Predicted effects of substitutions in an antibody Fv against a DUF3019 domain-containing protein

The target is a DUF3019 domain-containing protein from Spongiibacter, shown here as the sequence that was modelled: MKAVMATKVLIGCLSVSAWCYGAEPEQCLNWTVETHNSASKASSCAYYMRDKVSTRFLVQNQCESRVSGVFSYTREDAVRPLSVQAFDVEPGEVEEVANPCDEAGDWRIQVSQVSY

The starting binder is an antibody Fv, VH and VL, each chain numbered sequentially from its first residue: VH: QVQLQESGPGLVKPSETLSLTCTVSGGSISNSNYSWGWIRQPPGKGLEWIGSIDGNGSTKYNPSLKSRVTISVDTSKNQFSLKMNSMTAADTAVYYCARREISQFWFGTEEGPKGLDYWGQGTLVTVSS VL: QSALTQPPSVSGAPGQRVAISCTGSSANIGGDYAVHWYQQLPRTAPKLLIYGNTNRASGVPDRFSGSQSGTSASLVITGLQPEDEADYFCQSYDDSLRARVFGTGTKVTVL

Predicted starting complex, target first:
Amino acid sequence: MKAVMATKVLIGCLSVSAWCYGAEPEQCLNWTVETHNSASKASSCAYYMRDKVSTRFLVQNQCESRVSGVFSYTREDAVRPLSVQAFDVEPGEVEEVANPCDEAGDWRIQVSQVSY
Amino acid sequence: QVQLQESGPGLVKPSETLSLTCTVSGGSISNSNYSWGWIRQPPGKGLEWIGSIDGNGSTKYNPSLKSRVTISVDTSKNQFSLKMNSMTAADTAVYYCARREISQFWFGTEEGPKGLDYWGQGTLVTVSS
Amino acid sequence: QSALTQPPSVSGAPGQRVAISCTGSSANIGGDYAVHWYQQLPRTAPKLLIYGNTNRASGVPDRFSGSQSGTSASLVITGLQPEDEADYFCQSYDDSLRARVFGTGTKVTVL
């Protein structure tokens, strides 16, 4: 079993500078995607589901204030979300927003309504 | 502007392996917002999805063909390839490569799933003894 | 057998309205999987017209429109032009087949 390391979503700037940060709360959230097989304790898949993969979505609030928003996931080719989750994260904290179990783990993610 | 071009042999003998390459220009194949697919069309017939590969090398296959299909990517050449084993006359078709936007994360509003927005010209592959 | 069925042909005079149906099932269109539409001019590669049920691709005239209801989708061409004479294919995902699927195709003839 292997966890996939964190992936940052970058909007606007590849280099850190004071005038590129701090304007929008979306820009100081750090999203991590982990993939686990059914044998892992971190997996949402039942142990007998050996052909299935759990996809664990984590958000870390790297902003100076509390941040809230809406997280949804959808099958890649589907129009409507399968799940819509609110999140509300204190500065410096990490929250698991979702951990769906599926055959492929290829989810399409939308993050919206992000605010202080 | 992205352009896709198929290359490979136009004639394959029965039971042999087809090997096709799609060369991408005007964009990077390793861009994680896109997947790269293979589609075929027998002469005078409809379209069949074969499979796809994304910039990270993750593959999806049509289960009806999966046992004999391999799709791979070569990021250094900005190319992706199709290998199809055990060719028969039923596999005679025009083979297309195409691109699809798949971005994993969307912030704000998005318009939903995307279609195949760029296609190669297609290459005819005939399976004949 | 095709998971998405289209009429083999439709025809209309210039300026008329034609509609092309794409009939699926609960495993594809009825499962909220998006429908895309492609135009294939004679001896050319397909070209994306409509994606995500209703969105026109860049450069596609507004006389082309898509819709979805229940297990079916429709492509409508208003103000039919001679250059619209082509084959048209719908495309979706089928969860029971675990595959992207194309419709059977419809030849549009301009009279």

Every structure and every effect described below was computed, the effects from how a structure prediction model scored the interface, and no experiment has confirmed any of them.

The first step combined VH K60->D in CDR-H2, VH R100->Y in CDR-H3 and VL Y33->N in CDR-L1. For binding to the target, K60->D/R100->Y/Y33->N was predicted to be strongly harmful, so the baseline stayed as it was. K60 had formed salt bridges with the target's E76 and D106, R100 had paired with E76 and D77, and Y33 had lain against R75, D77 and A78. None of the three replacements was placed reliably. The likely problem was charge, since two positive side chains facing acidic residues were lost and one became negative, though the three effects cannot be separated.

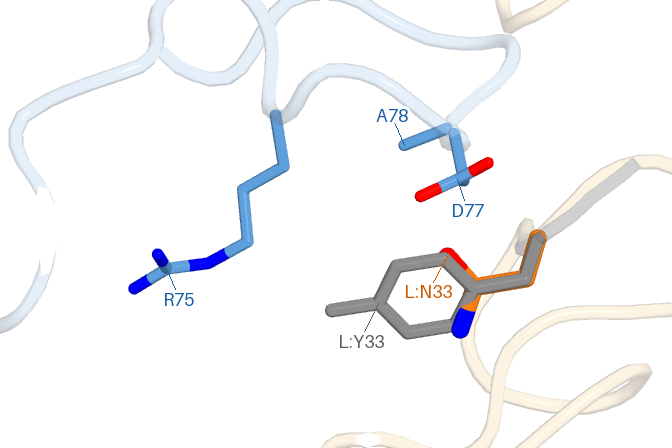
Close-up of VL Y33->N laid onto the earlier design's pose, with the old side chain in gray, the new one in orange and the target's R75, D77 and A78 in blue. The close-ups each come from a single predicted structure, whose polar contacts are dashed; the text counts only contacts that most of the models share.

The second step was VH P113->L in CDR-H3 with VL D32->Y in CDR-L1 and VL Y93->L in CDR-L3. Against the target, this trio was a large predicted regression from the baseline, which was kept. P113 had touched the target's D77, A78, V79 and R108, and Y93 had rested on D77. D32 had paired its charge with R80 and shared a backbone hydrogen bond with V79. The new side chains had no dependable position in the model. Losing the negative charge opposite R80 may have contributed, but nothing here isolates it.

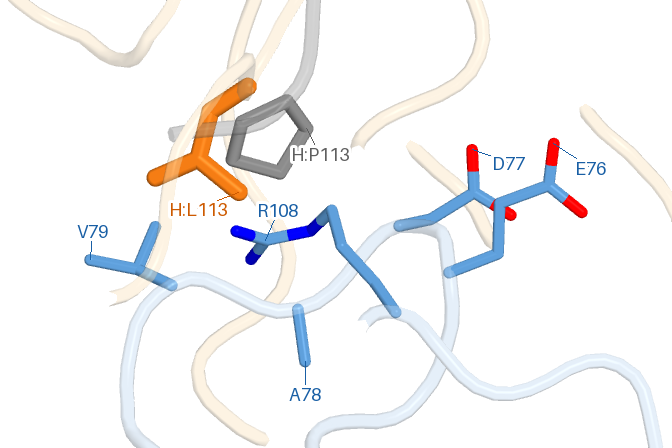
Close-up of VH P113->L laid onto the earlier design's pose, with the target's E76, D77, A78, V79 and R108.

The third step joined VH K60->S to two CDR-H3 substitutions, S103->G and E110->Y. The K60->S/S103->G/E110->Y variant looked like a far worse binder than the baseline by prediction, and it was not carried forward. K60 had bridged the target's E76 and D106, while E110 had paired with R108 and lain along Q110. S103 had made only slight contact with R108. With no trustworthy placement for the new residues, the plainest inference is that two neutral side chains could not replace two charged ones.

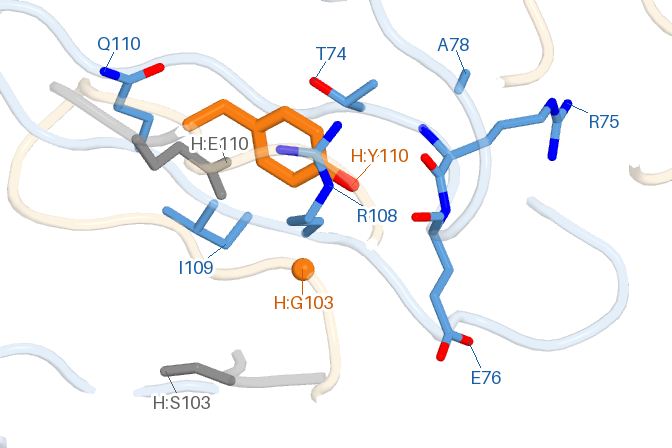
Close-up of VH E110->Y and S103->G laid onto the earlier design's pose, with the target's T74, R75, E76, A78, R108, I109 and Q110.

The fourth step paired VH K60->R with VH F107->L in CDR-H3. Scored against the baseline, its predicted binding was judged worse, and the baseline held. K60 was the same salt-bridging lysine as before, and F107 had covered the target's W31 and V111. Arginine keeps the positive charge and leucine stays nonpolar, yet neither was modelled in a settled position. The contacts do not explain the result.

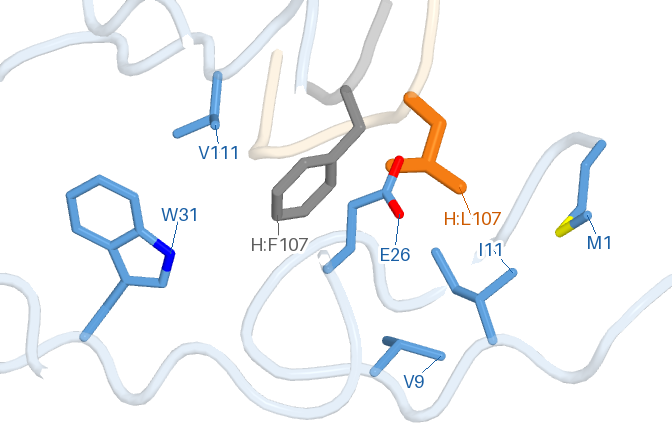
Close-up of VH F107->L, with the target's M1, V9, I11, E26, W31 and V111.

The fifth step was VH F105->Y in CDR-H3 with VL D32->Y. It would seem that F105->Y/D32->Y left predicted affinity for the target lower, so the baseline was retained. F105 had sat in a largely nonpolar patch of the target made by W31, V33, F57, I109 and V111, and D32 had held R80 and V79. Neither tyrosine was positioned with confidence. A hydroxyl may suit that patch poorly, and D32's charge was lost as well, so the cause remains shared.

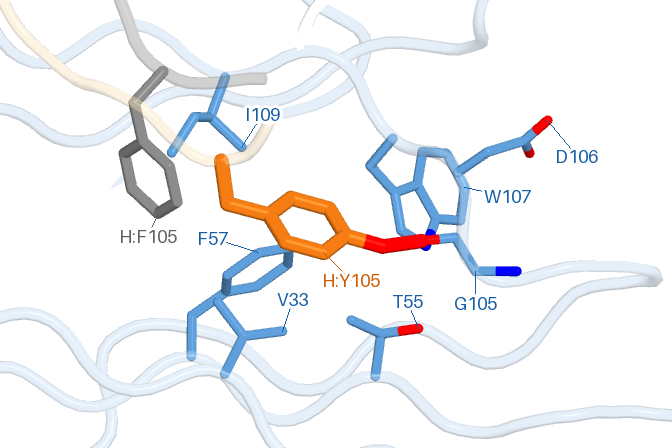
Close-up of VH F105->Y, with the target's V33, T55, F57, G105, D106, W107 and I109.

The sixth step changed neighbors in CDR-H3, VH W106->G and F107->V, together with VL Y93->I. For binding to the target, W106->G/F107->V/Y93->I was predicted to be strongly harmful, and the baseline was unchanged. W106 had formed backbone hydrogen bonds with the target's I109 and V111, F107 had touched W31 and V111, and Y93 had met D77. No firm pose emerged for the replacements. Smaller side chains at 106 and 107 may have left the loop less well held, but the substitutions were not tested apart.

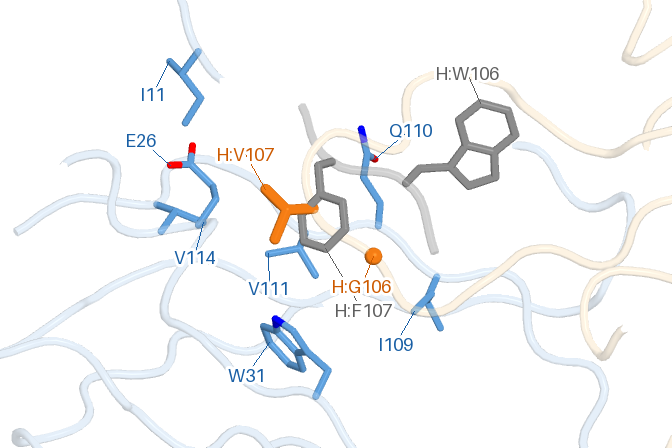
Close-up of VH F107->V and W106->G, with the target's I11, E26, W31, I109, Q110, V111 and V114.

The seventh step put VH T109->Y and E110->W into CDR-H3 and VL Y93->N into CDR-L3. Against the target, this combination was a large predicted regression from the baseline, which was kept. T109 had only brushed the target's Q110, whereas E110 had paired with R108 and Y93 had contacted D77. The model gave the new side chains no clear location. Tryptophan cannot replace E110's negative charge opposite R108, which is a plausible part of the loss.

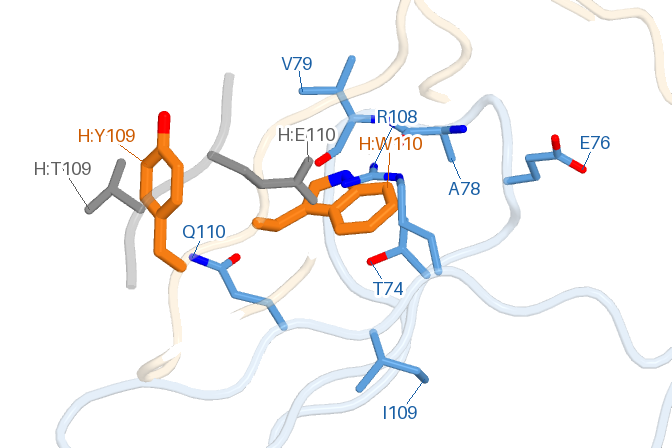
Close-up of VH E110->W and T109->Y laid onto the earlier design's pose, with the target's T74, E76, A78, V79, R108, I109 and Q110.

The eighth step combined VH Q104->R and F107->I in CDR-H3 with VL R98->K in CDR-L3. The Q104->R/F107->I/R98->K variant looked like a better binder than the baseline by prediction, and it became the new baseline. R104 kept the backbone hydrogen bond with the target's I109 and added a salt bridge with D106. I107 exchanged contact with W31 and V111 for contact with E26, and K98 kept its predecessor's salt bridge with E103. Some contacts made by K60 and F105 disappeared. The added charge pair at R104 is the likeliest gain, though it was not isolated.

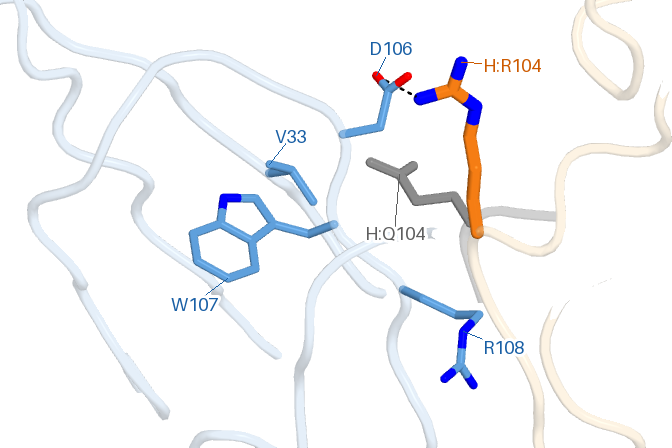
Close-up of VH Q104->R, with the target's V33, D106, W107 and R108.

The ninth step, on this new baseline, was VH G108->E in CDR-H3 with VL D32->F. Scored against the baseline, its predicted binding was judged far worse, and the baseline stood. G108 had made backbone hydrogen bonds to the target's Q110 and V111. E108 lost both and brought its negative charge near E26, a probable source of repulsion. F32 kept the backbone bond with V79 and contact with R80 but gave up the salt bridge, so it may have contributed too.

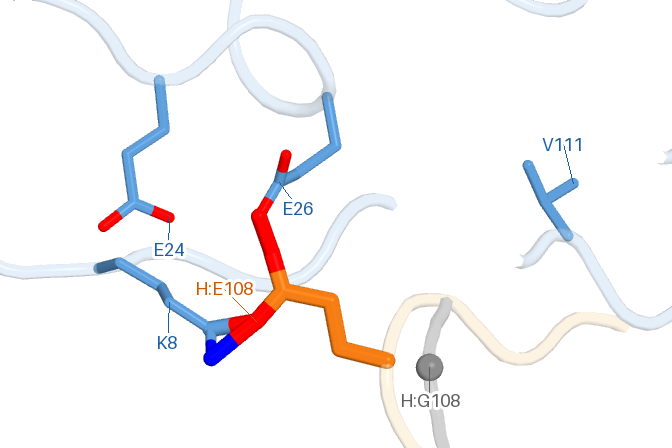
Close-up of VH G108->E, with the target's K8, E24, E26 and V111.

The tenth step was VH W106->S with VH E110->D, both in CDR-H3. It would seem that W106->S/E110->D left predicted affinity for the target higher, and the variant became the baseline. S106 preserved both backbone hydrogen bonds, with I109 and V111, that W106 had made. D110 kept the salt bridge with R108 and also touched Q110, while R100 lost some contact with E76. The inference is that the charge at 110 mattered more than its reach, and that the tryptophan side chain was dispensable.

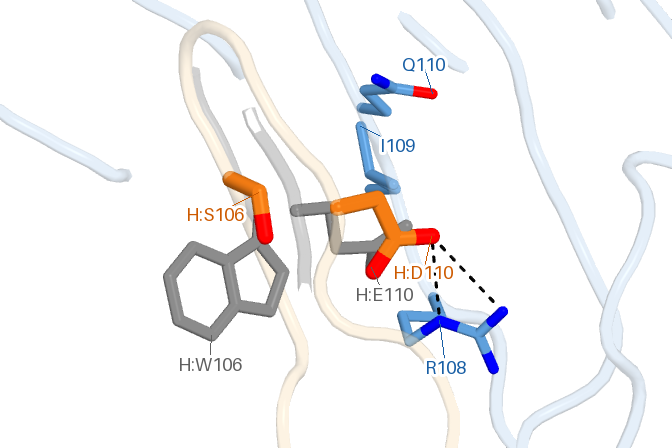
Close-up of VH W106->S and E110->D, with the target's R108, I109 and Q110.

The eleventh step placed VH I107->D in CDR-H3 and VL A34->K in CDR-L1. For binding to the target, I107->D/A34->K was predicted to be strongly harmful, leaving the baseline in place. I107 had contacted the target's I11 and E26, and A34 had shared a backbone hydrogen bond with D77. Neither new residue was placed reliably. An aspartate at 107 would probably be unwelcome beside nonpolar I11 and acidic E26.

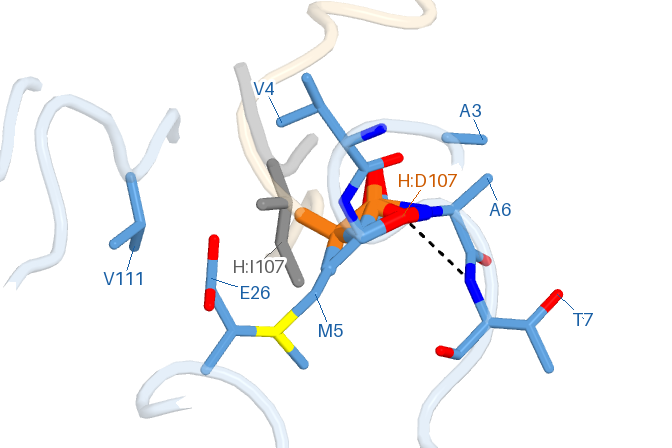
Close-up of VH I107->D, with the target's A3, V4, M5, A6, T7, E26 and V111.

The twelfth step was VH I107->L with VH G112->F, both in CDR-H3. Against the target, the pair was a predicted regression from the baseline, which remained. L107 kept contact with E26 and exchanged I11 for V111. F112 reached V79, where G112 had scarcely met R108, and R100, E111 and P113 also gained contacts. However, D110 lost its salt bridge with R108 and its contact with Q110, which may have outweighed those gains.

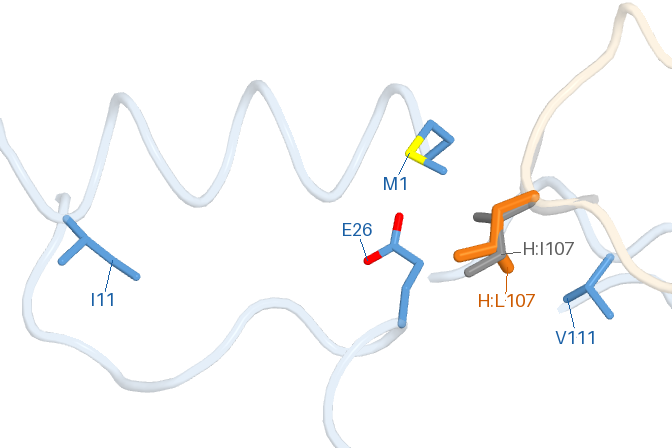
Close-up of VH I107->L, with the target's M1, I11, E26 and V111.

The thirteenth step was VH G108->F with VL K98->R. The G108->F/K98->R variant looked like a far worse binder than the baseline by prediction, and it was set aside. F108 kept the backbone bonding with V111 and gained contact with I11 and E26, but lost the backbone hydrogen bond to Q110. F105 lost touch with V111, I107 with E26, and R98 held E103 only weakly. A bulky side chain at 108 probably displaced its neighbors.

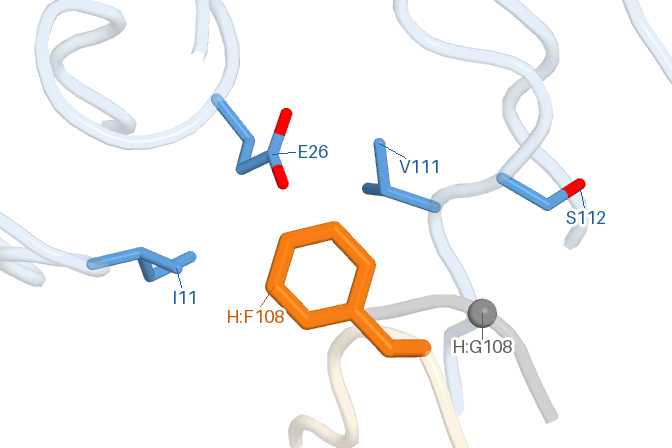
Close-up of VH G108->F, with the target's I11, E26, V111 and S112.

The fourteenth step changed only VL: D32->N in CDR-L1, and Y93->K and K98->R in CDR-L3. Scored against the baseline, its predicted binding was judged better, and it was carried forward. N32 lost the salt bridge with the target's R80 but kept the backbone bond with V79 and its side chain's hydrogen bond to R80's backbone. K93 stayed against D77 and added a salt bridge, the likeliest source of the gain. R98 no longer held E103, and VH R104 lost its pairing with D106.

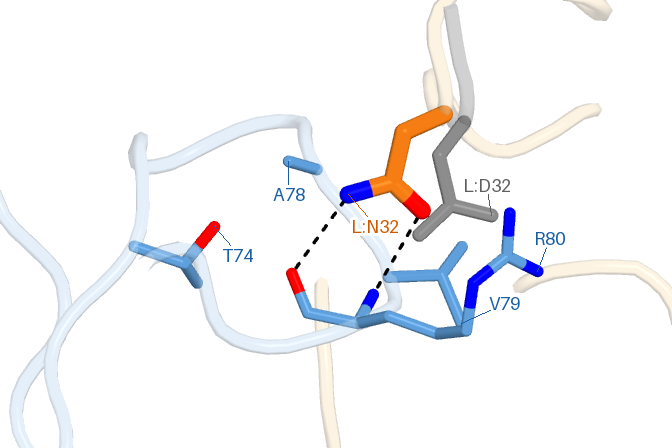
Close-up of VL D32->N, with the target's T74, A78, V79 and R80.

That variant was the overall best, predicted to be far better than the start. It carried VH Q104->R, W106->S, F107->I and E110->D with VL D32->N and Y93->K, while VL 98 had returned to arginine: VH: QVQLQESGPGLVKPSETLSLTCTVSGGSISNSNYSWGWIRQPPGKGLEWIGSIDGNGSTKYNPSLKSRVTISVDTSKNQFSLKMNSMTAADTAVYYCARREISRFSIGTDEGPKGLDYWGQGTLVTVSS VL: QSALTQPPSVSGAPGQRVAISCTGSSANIGGNYAVHWYQQLPRTAPKLLIYGNTNRASGVPDRFSGSQSGTSASLVITGLQPEDEADYFCQSKDDSLRARVFGTGTKVTVL

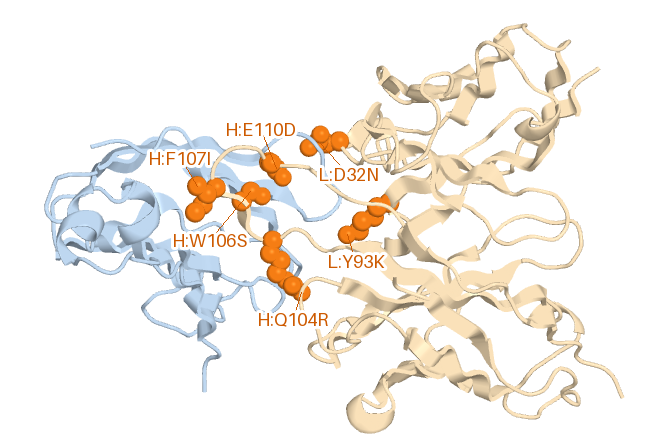
The whole final complex, with the target in pale blue, the binder in pale orange and the side chains that differ from the start as orange spheres.

The predictions favor a binder whose CDR-H3 runs along the target's I109 to V111, held largely by backbone hydrogen bonds from VH 104, 106 and 108. Position 108 should stay glycine, as both larger residues tried there came with large losses. Position 106 tolerated serine, but glycine appeared only in a failing combination. F105 suits the nonpolar patch around W31, I109 and V111. At 107, isoleucine is the favored choice, and aspartate is best avoided; leucine and valine appeared only in weaker variants, alongside other substitutions.

Charge should complement the target. Basic residues at VH 60 and 100 and VL 93 and 100 face acidic E76, D77 or D106, and an acidic residue at VH 110 faces R108. At VL 32, a polar side chain that can hydrogen bond to R80's backbone seems preferable to an aromatic one, and the full charge was not essential. VL 98 appears less important, since the best design had no firm contact there. Because nearly every step mixed substitutions, these lessons are best treated as hypotheses to test one position at a time.